# Recognition of a DUF4314 protein by a designed minibinder

The target is a DUF4314 domain-containing protein from Streptomycetaceae, and the sequence used here may be one domain of it.

Target sequence: MLLARVVQTCSGHPSQWDAWTADGQYLYLRYRHGEGCVERHPGPYTDTQETWDDGLSALVVEWDDGTERGVISLEDFLTASGRPALAPGASVSVGTGLGGR

The binder is a helical protein of 79 residues.

Starting sequence: SEERREALREKLIDPIEDFQEIVAEGNDQNIKNQADLVKKVGRSLLTEDQLQFLRDVIEGKIPNEGIARTLVEIIAELQ

Modelled complex:
Amino acid sequence: MLLARVVQTCSGHPSQWDAWTADGQYLYLRYRHGEGCVERHPGPYTDTQETWDDGLSALVVEWDDGTERGVISLEDFLTASGRPALAPGASVSVGTGLGGR
Amino acid sequence: SEERREALREKLIDPIEDFQEIVAEGNDQNIKNQADLVKKVGRSLLTEDQLQFLRDVIEGKIPNEGIARTLVEIIAELQ
């Protein structure tokens, strides 16, 4: 599972990102209280009617590193997750606008 | 179904609790990003007034103290 685009949506407590594979699969990345998770969601983050319906999401991986930390780099997050990785040439940015509204 | 709505309700609590902490830290961009997330997670569960509140937060129209107070009310309504 290779991520082509990653946008940081929170820089700490939680550390949080929106991510997409090259074929548009959206993933939600969250790290808080030493707990990390990666969730796969149907459809794009954008204006679909049911992007976050609980019946349509799936947990990819979840872990707990035993700390109370809520700040982690994207690199360390992906290493700890063991499942998604950055594709070569992936776009990584900080969310500075309301993209996908 | 009611089972599906209850599951969505439980999934919405964590993003809202995160939102409370984000508001307390006061980073405006994180606040706007989290309001957008909560709006999307709760789109089928939140009232139109609550969704409008989140749009207003995204647009920077609500001071942080008002955001914090409203989040307490939303959590109470979800329980």

The site on the target includes strands bearing Thr9, Cys10, Gln16, Tyr28, Arg30, Arg32 and Glu39. Loops contribute Ser11 through Pro14 and a glycine-rich stretch from Gly95 to Gly99, while a helical segment supplies Trp52 and Asp53.

All structures and binding outcomes here are computed predictions, not laboratory measurements. Each candidate is made from the best design so far, the current lead, and compared with it. The starting design is the first lead, and it cannot be placed reliably on the target.

## Ser44Lys

Ser44Lys, in the binder's second helix, leaves computed binding about the same. Lysine adds length and positive charge but finds no lasting partner on the target. The starting design remains the lead.

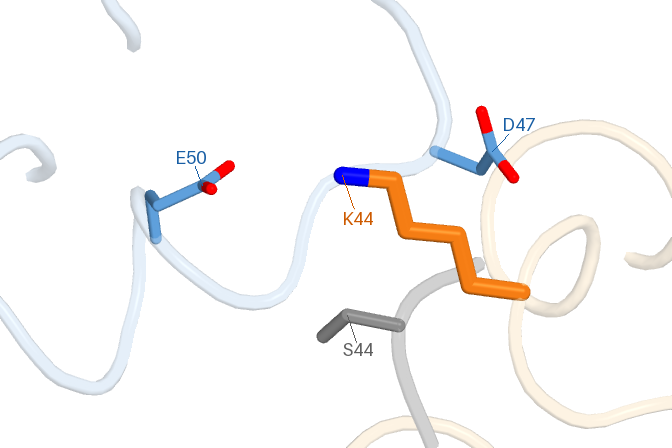
Ser44Lys near target Asp47 and Glu50, with the old side chain gray, the new one orange and target residues blue, as in all the close-ups. These views use one predicted model apiece and draw its polar contacts as dashes; the text follows the consensus of the predictions, so the two can differ.

## Lys32Arg and Lys61Pro

Together, Lys32Arg in the second helix and Lys61Pro in a loop are predicted to be advantageous. The binder now has a discernible placement, in which its Arg32 grazes target Thr96 and Gly97, while Pro61 stays clear of the target. Proline may stiffen the loop, but such sparse contacts do not explain the gain or show which replacement is responsible. Both are carried forward.

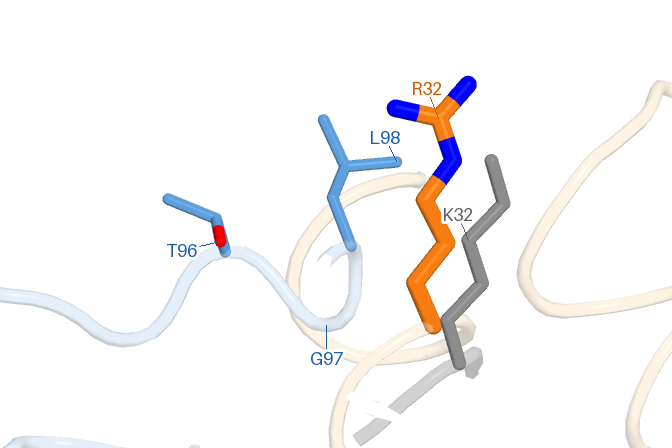
Lys32Arg with target Thr96, Gly97 and Leu98.

## Lys39Arg and Val41Met

The candidate with Lys39Arg and Val41Met, both in the second helix, scores below the current lead. Its placement becomes uncertain. Binder Lys39 has no regular partner in the lead, but Val41 rests against target Trp52. A compact side chain may fit that ring better than a long methionine, although the arginine could also be responsible. Neither is kept.

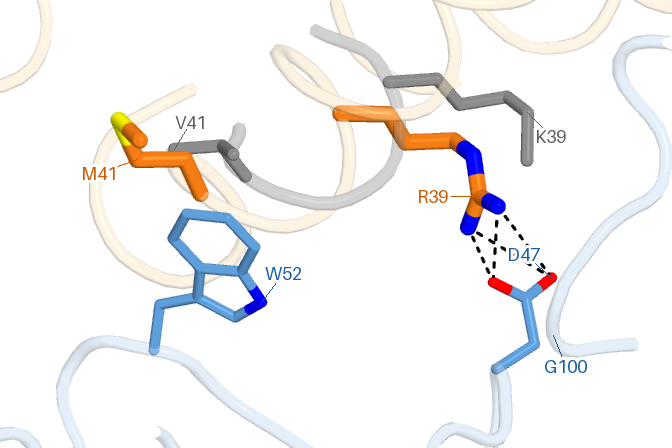
Val41Met and Lys39Arg with target Asp47, Trp52 and Gly100.

## Pro15Lys and Ser44Lys

With Pro15Lys in the first helix and Ser44Lys in the second, computed binding goes up sharply. Neither old residue holds a contact. The new Lys15 lies against target Tyr28, despite the like charge of nearby target Arg30, and Lys44 lies against target Asp53. Elsewhere, binder Asp14 gains a salt bridge to target Arg32, binder Glu21 hydrogen-bonds to target His33, and binder Leu8 loses its close fit with Asp53.

Proline lacks the backbone NH that a helix uses for hydrogen bonding, so removing it may help the first helix present its acidic side chains. Ser44Lys made little difference alone, but that was in another background, so the credit remains shared. This candidate becomes the lead.

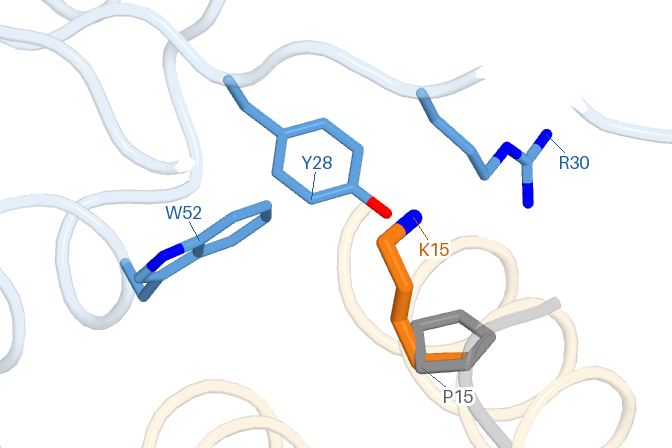
Pro15Lys with target Tyr28, Arg30 and Trp52.

## Leu8Arg and Asn33Arg

Leu8Arg in the first helix and Asn33Arg in the second are predicted to be highly damaging as a pair. Arg8 turns a glancing contact into a hydrogen bond with the backbone of target Asp53. However, binder Asn33 bonds to the backbone of target Thr9, Gly95 and Gly97, and arginine preserves only the Gly95 bond. Binder Gln29 also loses its hold on target Thr96. A short amide seems better suited to this exposed backbone, and the lead is unchanged.

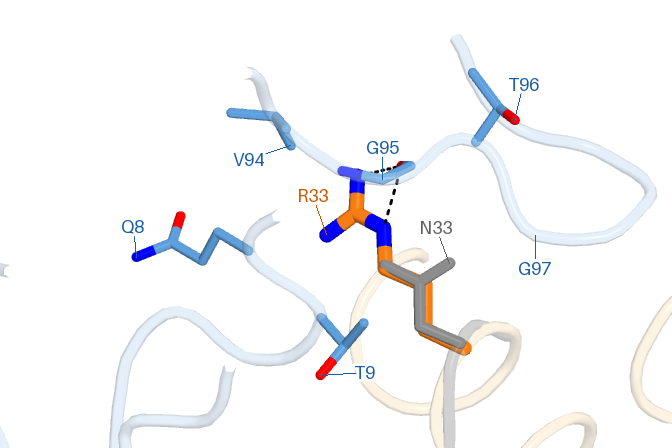
Asn33Arg with target Gln8, Thr9 and Val94 through Gly97.

## Lys11Ser

Lys11Ser alone is predicted to destabilize the complex severely. From the first helix, binder Lys11 forms a salt bridge with target Glu39 and a hydrogen bond with target Ser57. Serine has neither the charge nor the reach, which probably explains why the binder no longer docks convincingly. Lysine stays.

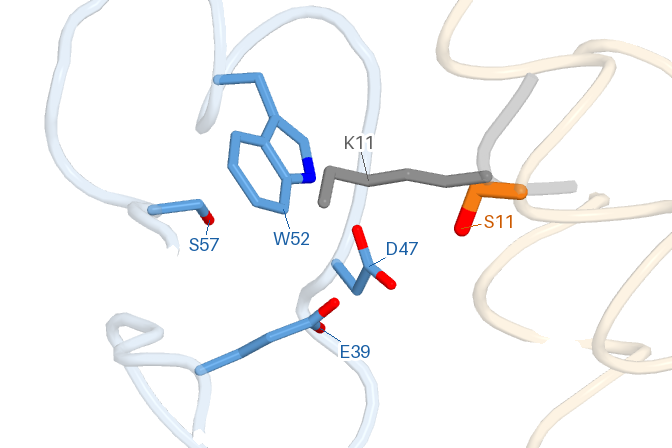
Lys11Ser with target Glu39, Asp47, Trp52 and Ser57.

## Lys15Met and Ile22Lys

Combining Lys15Met and Ile22Lys in the first helix gives a candidate expected to be a much weaker binder. No dependable placement emerges. Methionine removes the like charge beside target Arg30, but lysine introduces a charge where binder Ile22 nestles against target Cys10 and Pro14. That nonpolar patch is a plausible source of the penalty, though the effects are not separated. Both replacements are dropped.

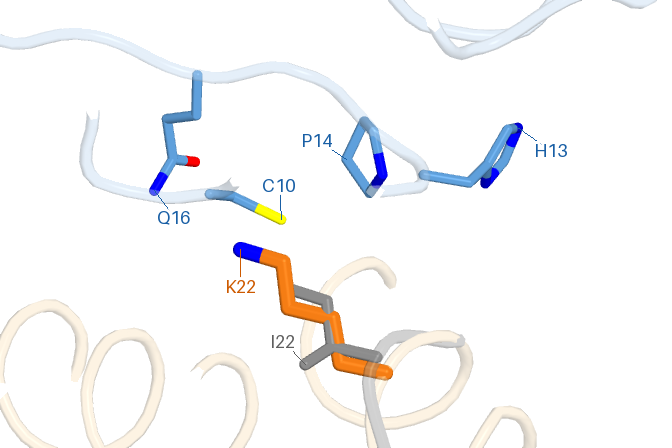
Ile22Lys with target Cys10, His13, Pro14 and Gln16.

## Asp18Ser and Asn33Ser

Computed binding goes down steeply with Asp18Ser and Asn33Ser, one in each interface helix. Binder Asp18 forms salt bridges with target Arg30 and Arg32, whereas serine offers only a hydrogen bond to Arg32, while still touching target Pro14. Binder Ser33 keeps the bonds to the backbone of target Thr9 and Gly95 but not Gly97, and binder Gln29 loses its bond to target Thr96. Either weakened region could account for the decline, and the lead stands.

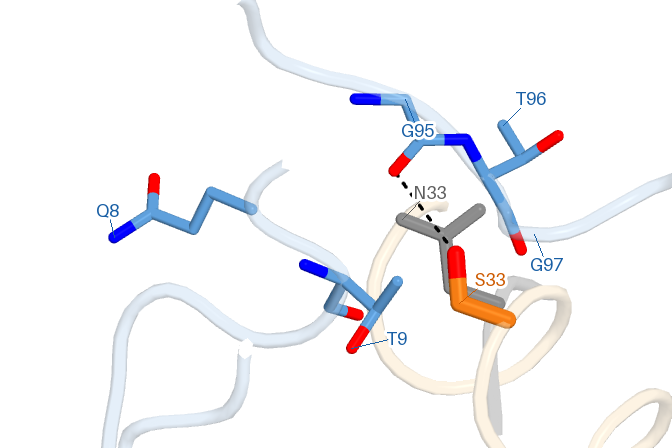
Asn33Ser with target Gln8, Thr9 and Gly95 through Gly97.

## Lys15Trp

The single replacement Lys15Trp scores far below the current lead. The slender lysine lies along target Tyr28, while the tryptophan version has no well-defined position on the target. An aromatic partner and relief from the charge of target Arg30 might seem attractive, but the rigid indole may be too bulky here. Lys15 is retained.

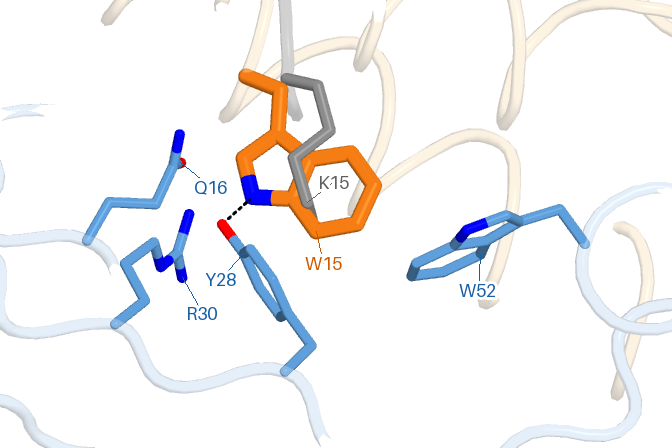
Lys15Trp with target Gln16, Tyr28, Arg30 and Trp52.

## Glu25Arg and Arg43His

Glu25Arg in the first helix, paired with Arg43His in the second, is predicted to destabilize the complex greatly. In the lead, binder Glu25 touches target His13, and binder Arg43 lies against target Gln49 and forms a salt bridge with Asp53. Neither new residue keeps a partner. The binder shifts, breaking the links from its Glu21 to target His33 and its Gln29 to target Thr96. Histidine, shorter and mostly neutral, is probably a poor substitute in the salt bridge, though Arg25 may contribute too. Neither is adopted.

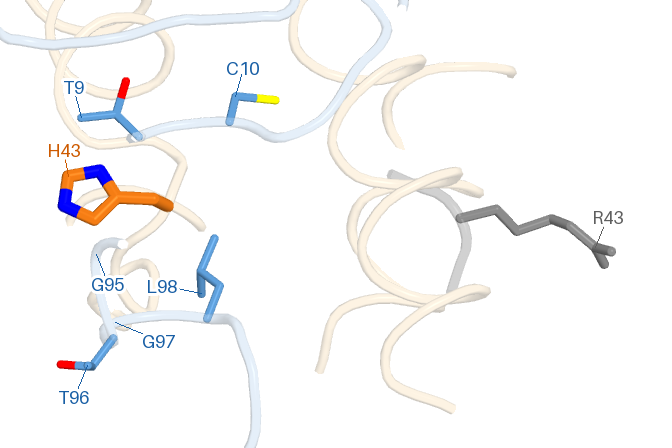
Arg43His, with the old binder laid onto the new pose and target Thr9, Cys10 and Gly95 through Leu98 drawn.

## Leu8Tyr and Ile22Phe

Two aromatic replacements in the first helix, Leu8Tyr and Ile22Phe, are predicted to be very damaging. The binder's placement becomes unreliable. Its Leu8 only skims target Trp52, Asp53 and Gly55, while its Ile22 fits against target Cys10 and Pro14. Phenylalanine is also nonpolar, so shape may matter at position 22, but the tyrosine prevents a firm conclusion. The lead keeps its aliphatic residues.

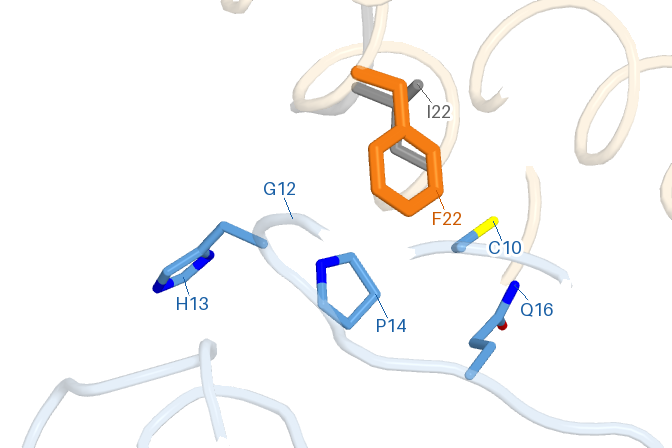
Ile22Phe with target Cys10, Gly12, His13, Pro14 and Gln16.

## Asn30Leu

Asn30Leu, in the second helix, is expected to make a far weaker binder. Leucine is similar in size and still touches target Cys10, but it cannot reproduce the hydrogen bonds from asparagine to the backbone and side chain of target Ser11. Binder Asp14 also loses its salt bridges with target Arg30 and Arg32, and binder Glu21 its bond to target His33. These distant losses suggest that the amide helps align the whole interface. Asn30 stays.

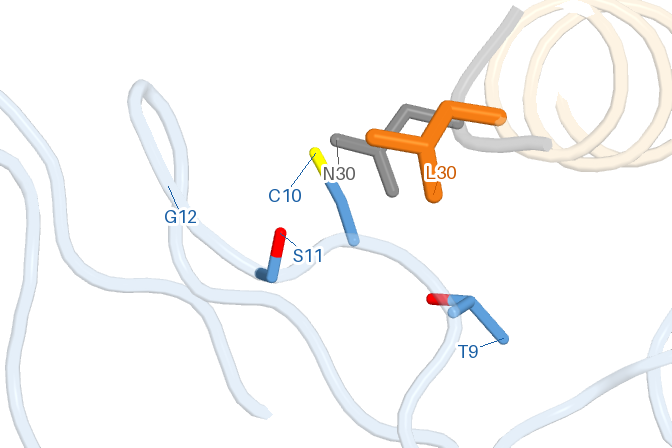
Asn30Leu with target Thr9, Cys10, Ser11 and Gly12.

## Asp18Glu

Computed binding goes down with the conservative first-helix replacement Asp18Glu. Glutamate preserves the contact with target Pro14 and the salt bridges to target Arg30 and Arg32, and also presses against Arg32. Binder Glu21 loses its bond to target His33. The contacts do not clearly explain the decline, though the extra methylene may make the same pairing less comfortable. Aspartate is kept.

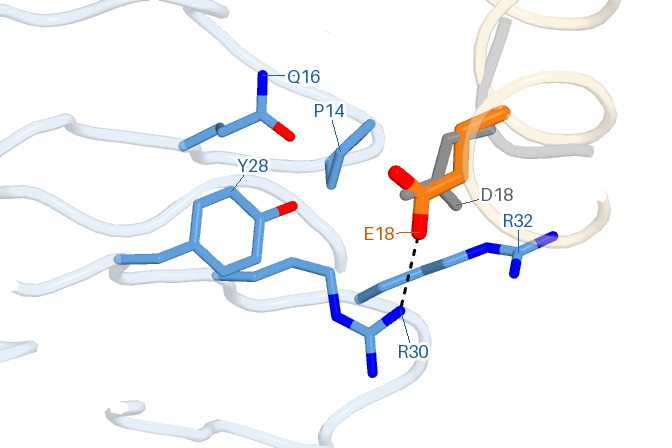
Asp18Glu with target Pro14, Gln16, Tyr28, Arg30 and Arg32.

## Glu25Val and Gln34Val

The candidate carrying Glu25Val and Gln34Val scores far below the current lead. It has no trustworthy docking arrangement. In the lead, binder Glu25 meets target His13, and Gln34 of the second helix hydrogen-bonds to target Gln16. Valine cannot make a side-chain hydrogen bond and is less favorable in a helix, so both interface and fold may suffer. The pair is set aside.

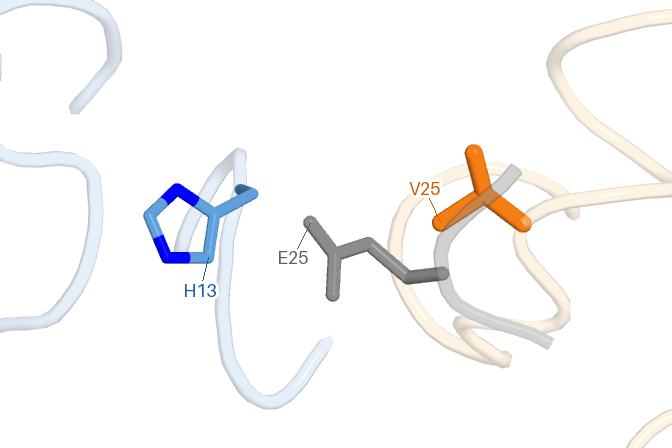
Glu25Val beside target His13, with the variant laid onto the earlier design's pose.

## Gln29Leu and Arg43Ala

Gln29Leu and Arg43Ala, both in the second helix, are together predicted to be severely damaging. Binder Gln29 hydrogen-bonds to the backbone of target Gly95 and Thr96, and binder Arg43 pairs with target Asp53. The nonpolar replacements can supply neither interaction, which may be why the binder finds no settled position. Neither is carried forward.

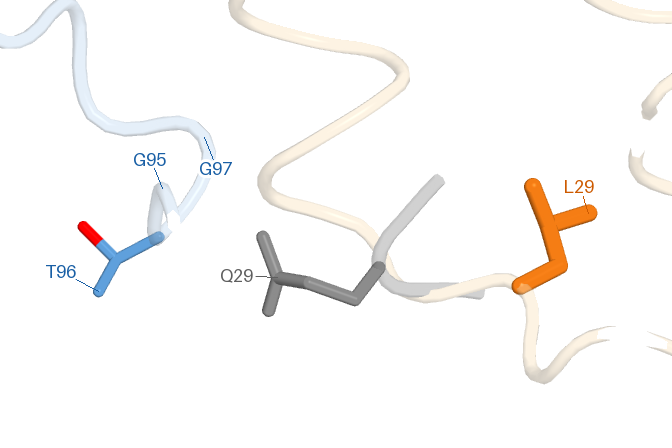
Gln29Leu with target Gly95, Thr96 and Gly97, with the variant laid onto the earlier design's pose.

## Glu25Gln

Glu25Gln, in the first helix, is predicted to stabilize the complex. Glutamine keeps the contact with target His13 and adds a hydrogen bond to its backbone. Binder Glu21 also switches its hydrogen bond from target His33 to His13. Glutamine has nearly the shape of glutamate but can donate a hydrogen bond as well as accept one, which probably suits this loop. This candidate becomes the lead.

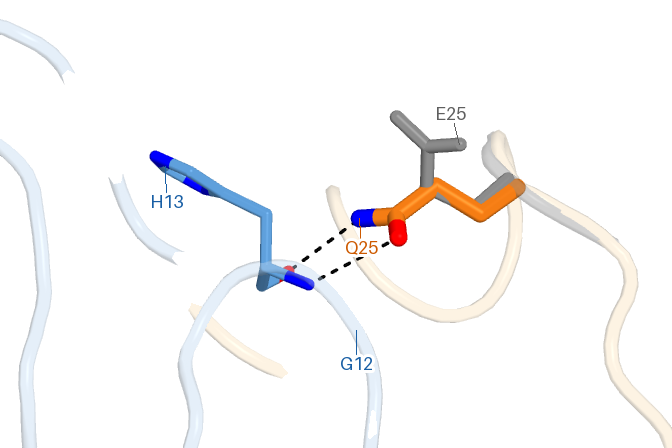
Glu25Gln with target Gly12 and His13.

## Asp36Tyr and Lys40Tyr

With Asp36Tyr and Lys40Tyr in the second helix, computed binding goes down markedly. In the lead, binder Asp36 brushes target Gly97 and Gly99, and binder Lys40 rests on target Gln49. The candidate cannot be positioned with any certainty, perhaps because the rings crowd the target or because the lost charges matter. The lead is unchanged.

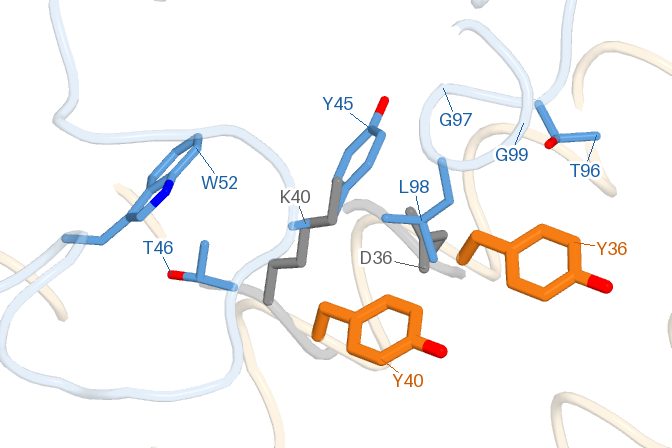
Lys40Tyr and Asp36Tyr with target Tyr45, Thr46, Trp52 and Thr96 through Gly99.

## Arg32Leu and Asn33Ser

The neighboring second-helix replacements Arg32Leu and Asn33Ser yield a candidate expected to bind much more weakly. Binder position 32 trades a faint contact with target Gly97 for one with target Arg101. Binder Ser33 only grazes target Thr9, without the bonds that asparagine makes to the backbone of Gly95 and Gly97. Binder Arg4 leaves target Leu56, and binder Glu21 and Gln25 lose their bonds to target His13, with Glu21 returning to His33. Serine may be too short for the glycine-rich loop, although it is never tested alone. Both replacements are dropped.

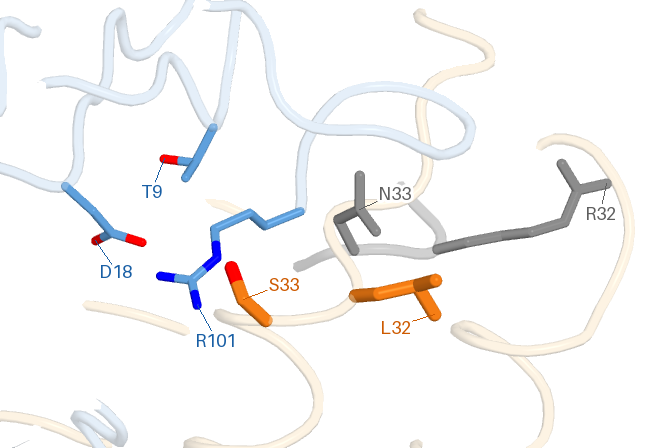
Asn33Ser and Arg32Leu, with the old binder laid onto the new pose and target Thr9, Asp18 and Arg101 drawn.

## Lys40Leu and Arg43Met

Lys40Leu with Arg43Met is predicted to destabilize the complex heavily. Both original residues reach from the second helix to target Gln49, and Arg43 also forms the salt bridge with target Asp53. The replacements offer hydrocarbon surface without charge, and the binder's placement becomes doubtful. This suggests that nonpolar contact is not enough here. The lead stays as it is.

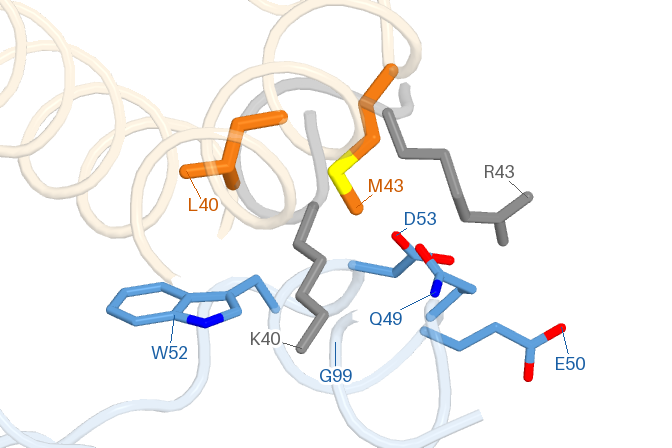
Lys40Leu and Arg43Met with target Gln49, Glu50, Trp52, Asp53 and Gly99, with the variant laid onto the earlier design's pose.

## What the target asks of a binder

The best design carries Pro15Lys, Glu25Gln, Lys32Arg, Ser44Lys and Lys61Pro. It scores far above the starting design, and its predicted interface is well defined.

Final sequence: SEERREALREKLIDKIEDFQEIVAQGNDQNIRNQADLVKKVGRKLLTEDQLQFLRDVIEGPIPNEGIARTLVEIIAELQ

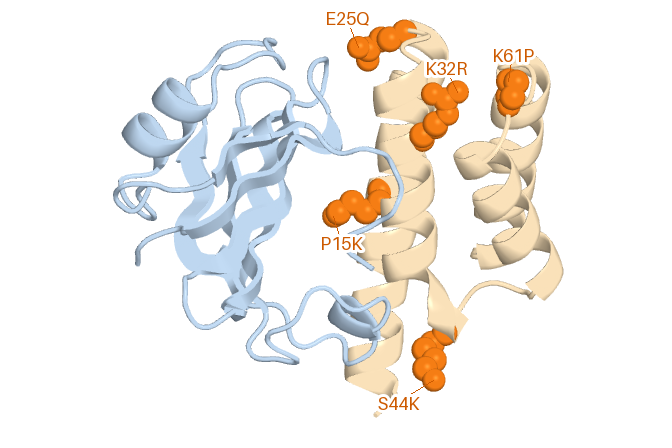
The whole final complex, with the target pale blue, the binder pale orange and side chains that differ from the start as orange spheres.

The predictions favor charges matched to each part of the site. On the binder's first helix, Lys11 pairs with target Glu39, while Asp14 and Asp18 face target Arg30 and Arg32, with aspartate preferred over glutamate at position 18. On the second helix, Arg43 pairs with target Asp53, flanked by binder Lys40 and Lys44.

They also favor amides along the target's loops. Binder Gln25 bonds to target His13, and binder Asn30 to target Ser11, each supported by a single replacement. Binder Gln29 and Asn33 engage the backbone from target Gly95 to Gly97, and binder Gln34 meets target Gln16, though the evidence for these comes from paired replacements.

The nonpolar contacts use aliphatic side chains: binder Ile22 against target Cys10 and Pro14, binder Leu37 against target Tyr28 and Trp52, and binder Val41 against Trp52. Binder Lys15 also lies along Tyr28, where it is strongly preferred to tryptophan.

The predictions argue against adding bulky aromatic rings at the positions tried, shortening the side chains that form salt bridges, and exchanging hydrogen-bonding amides for hydrocarbon.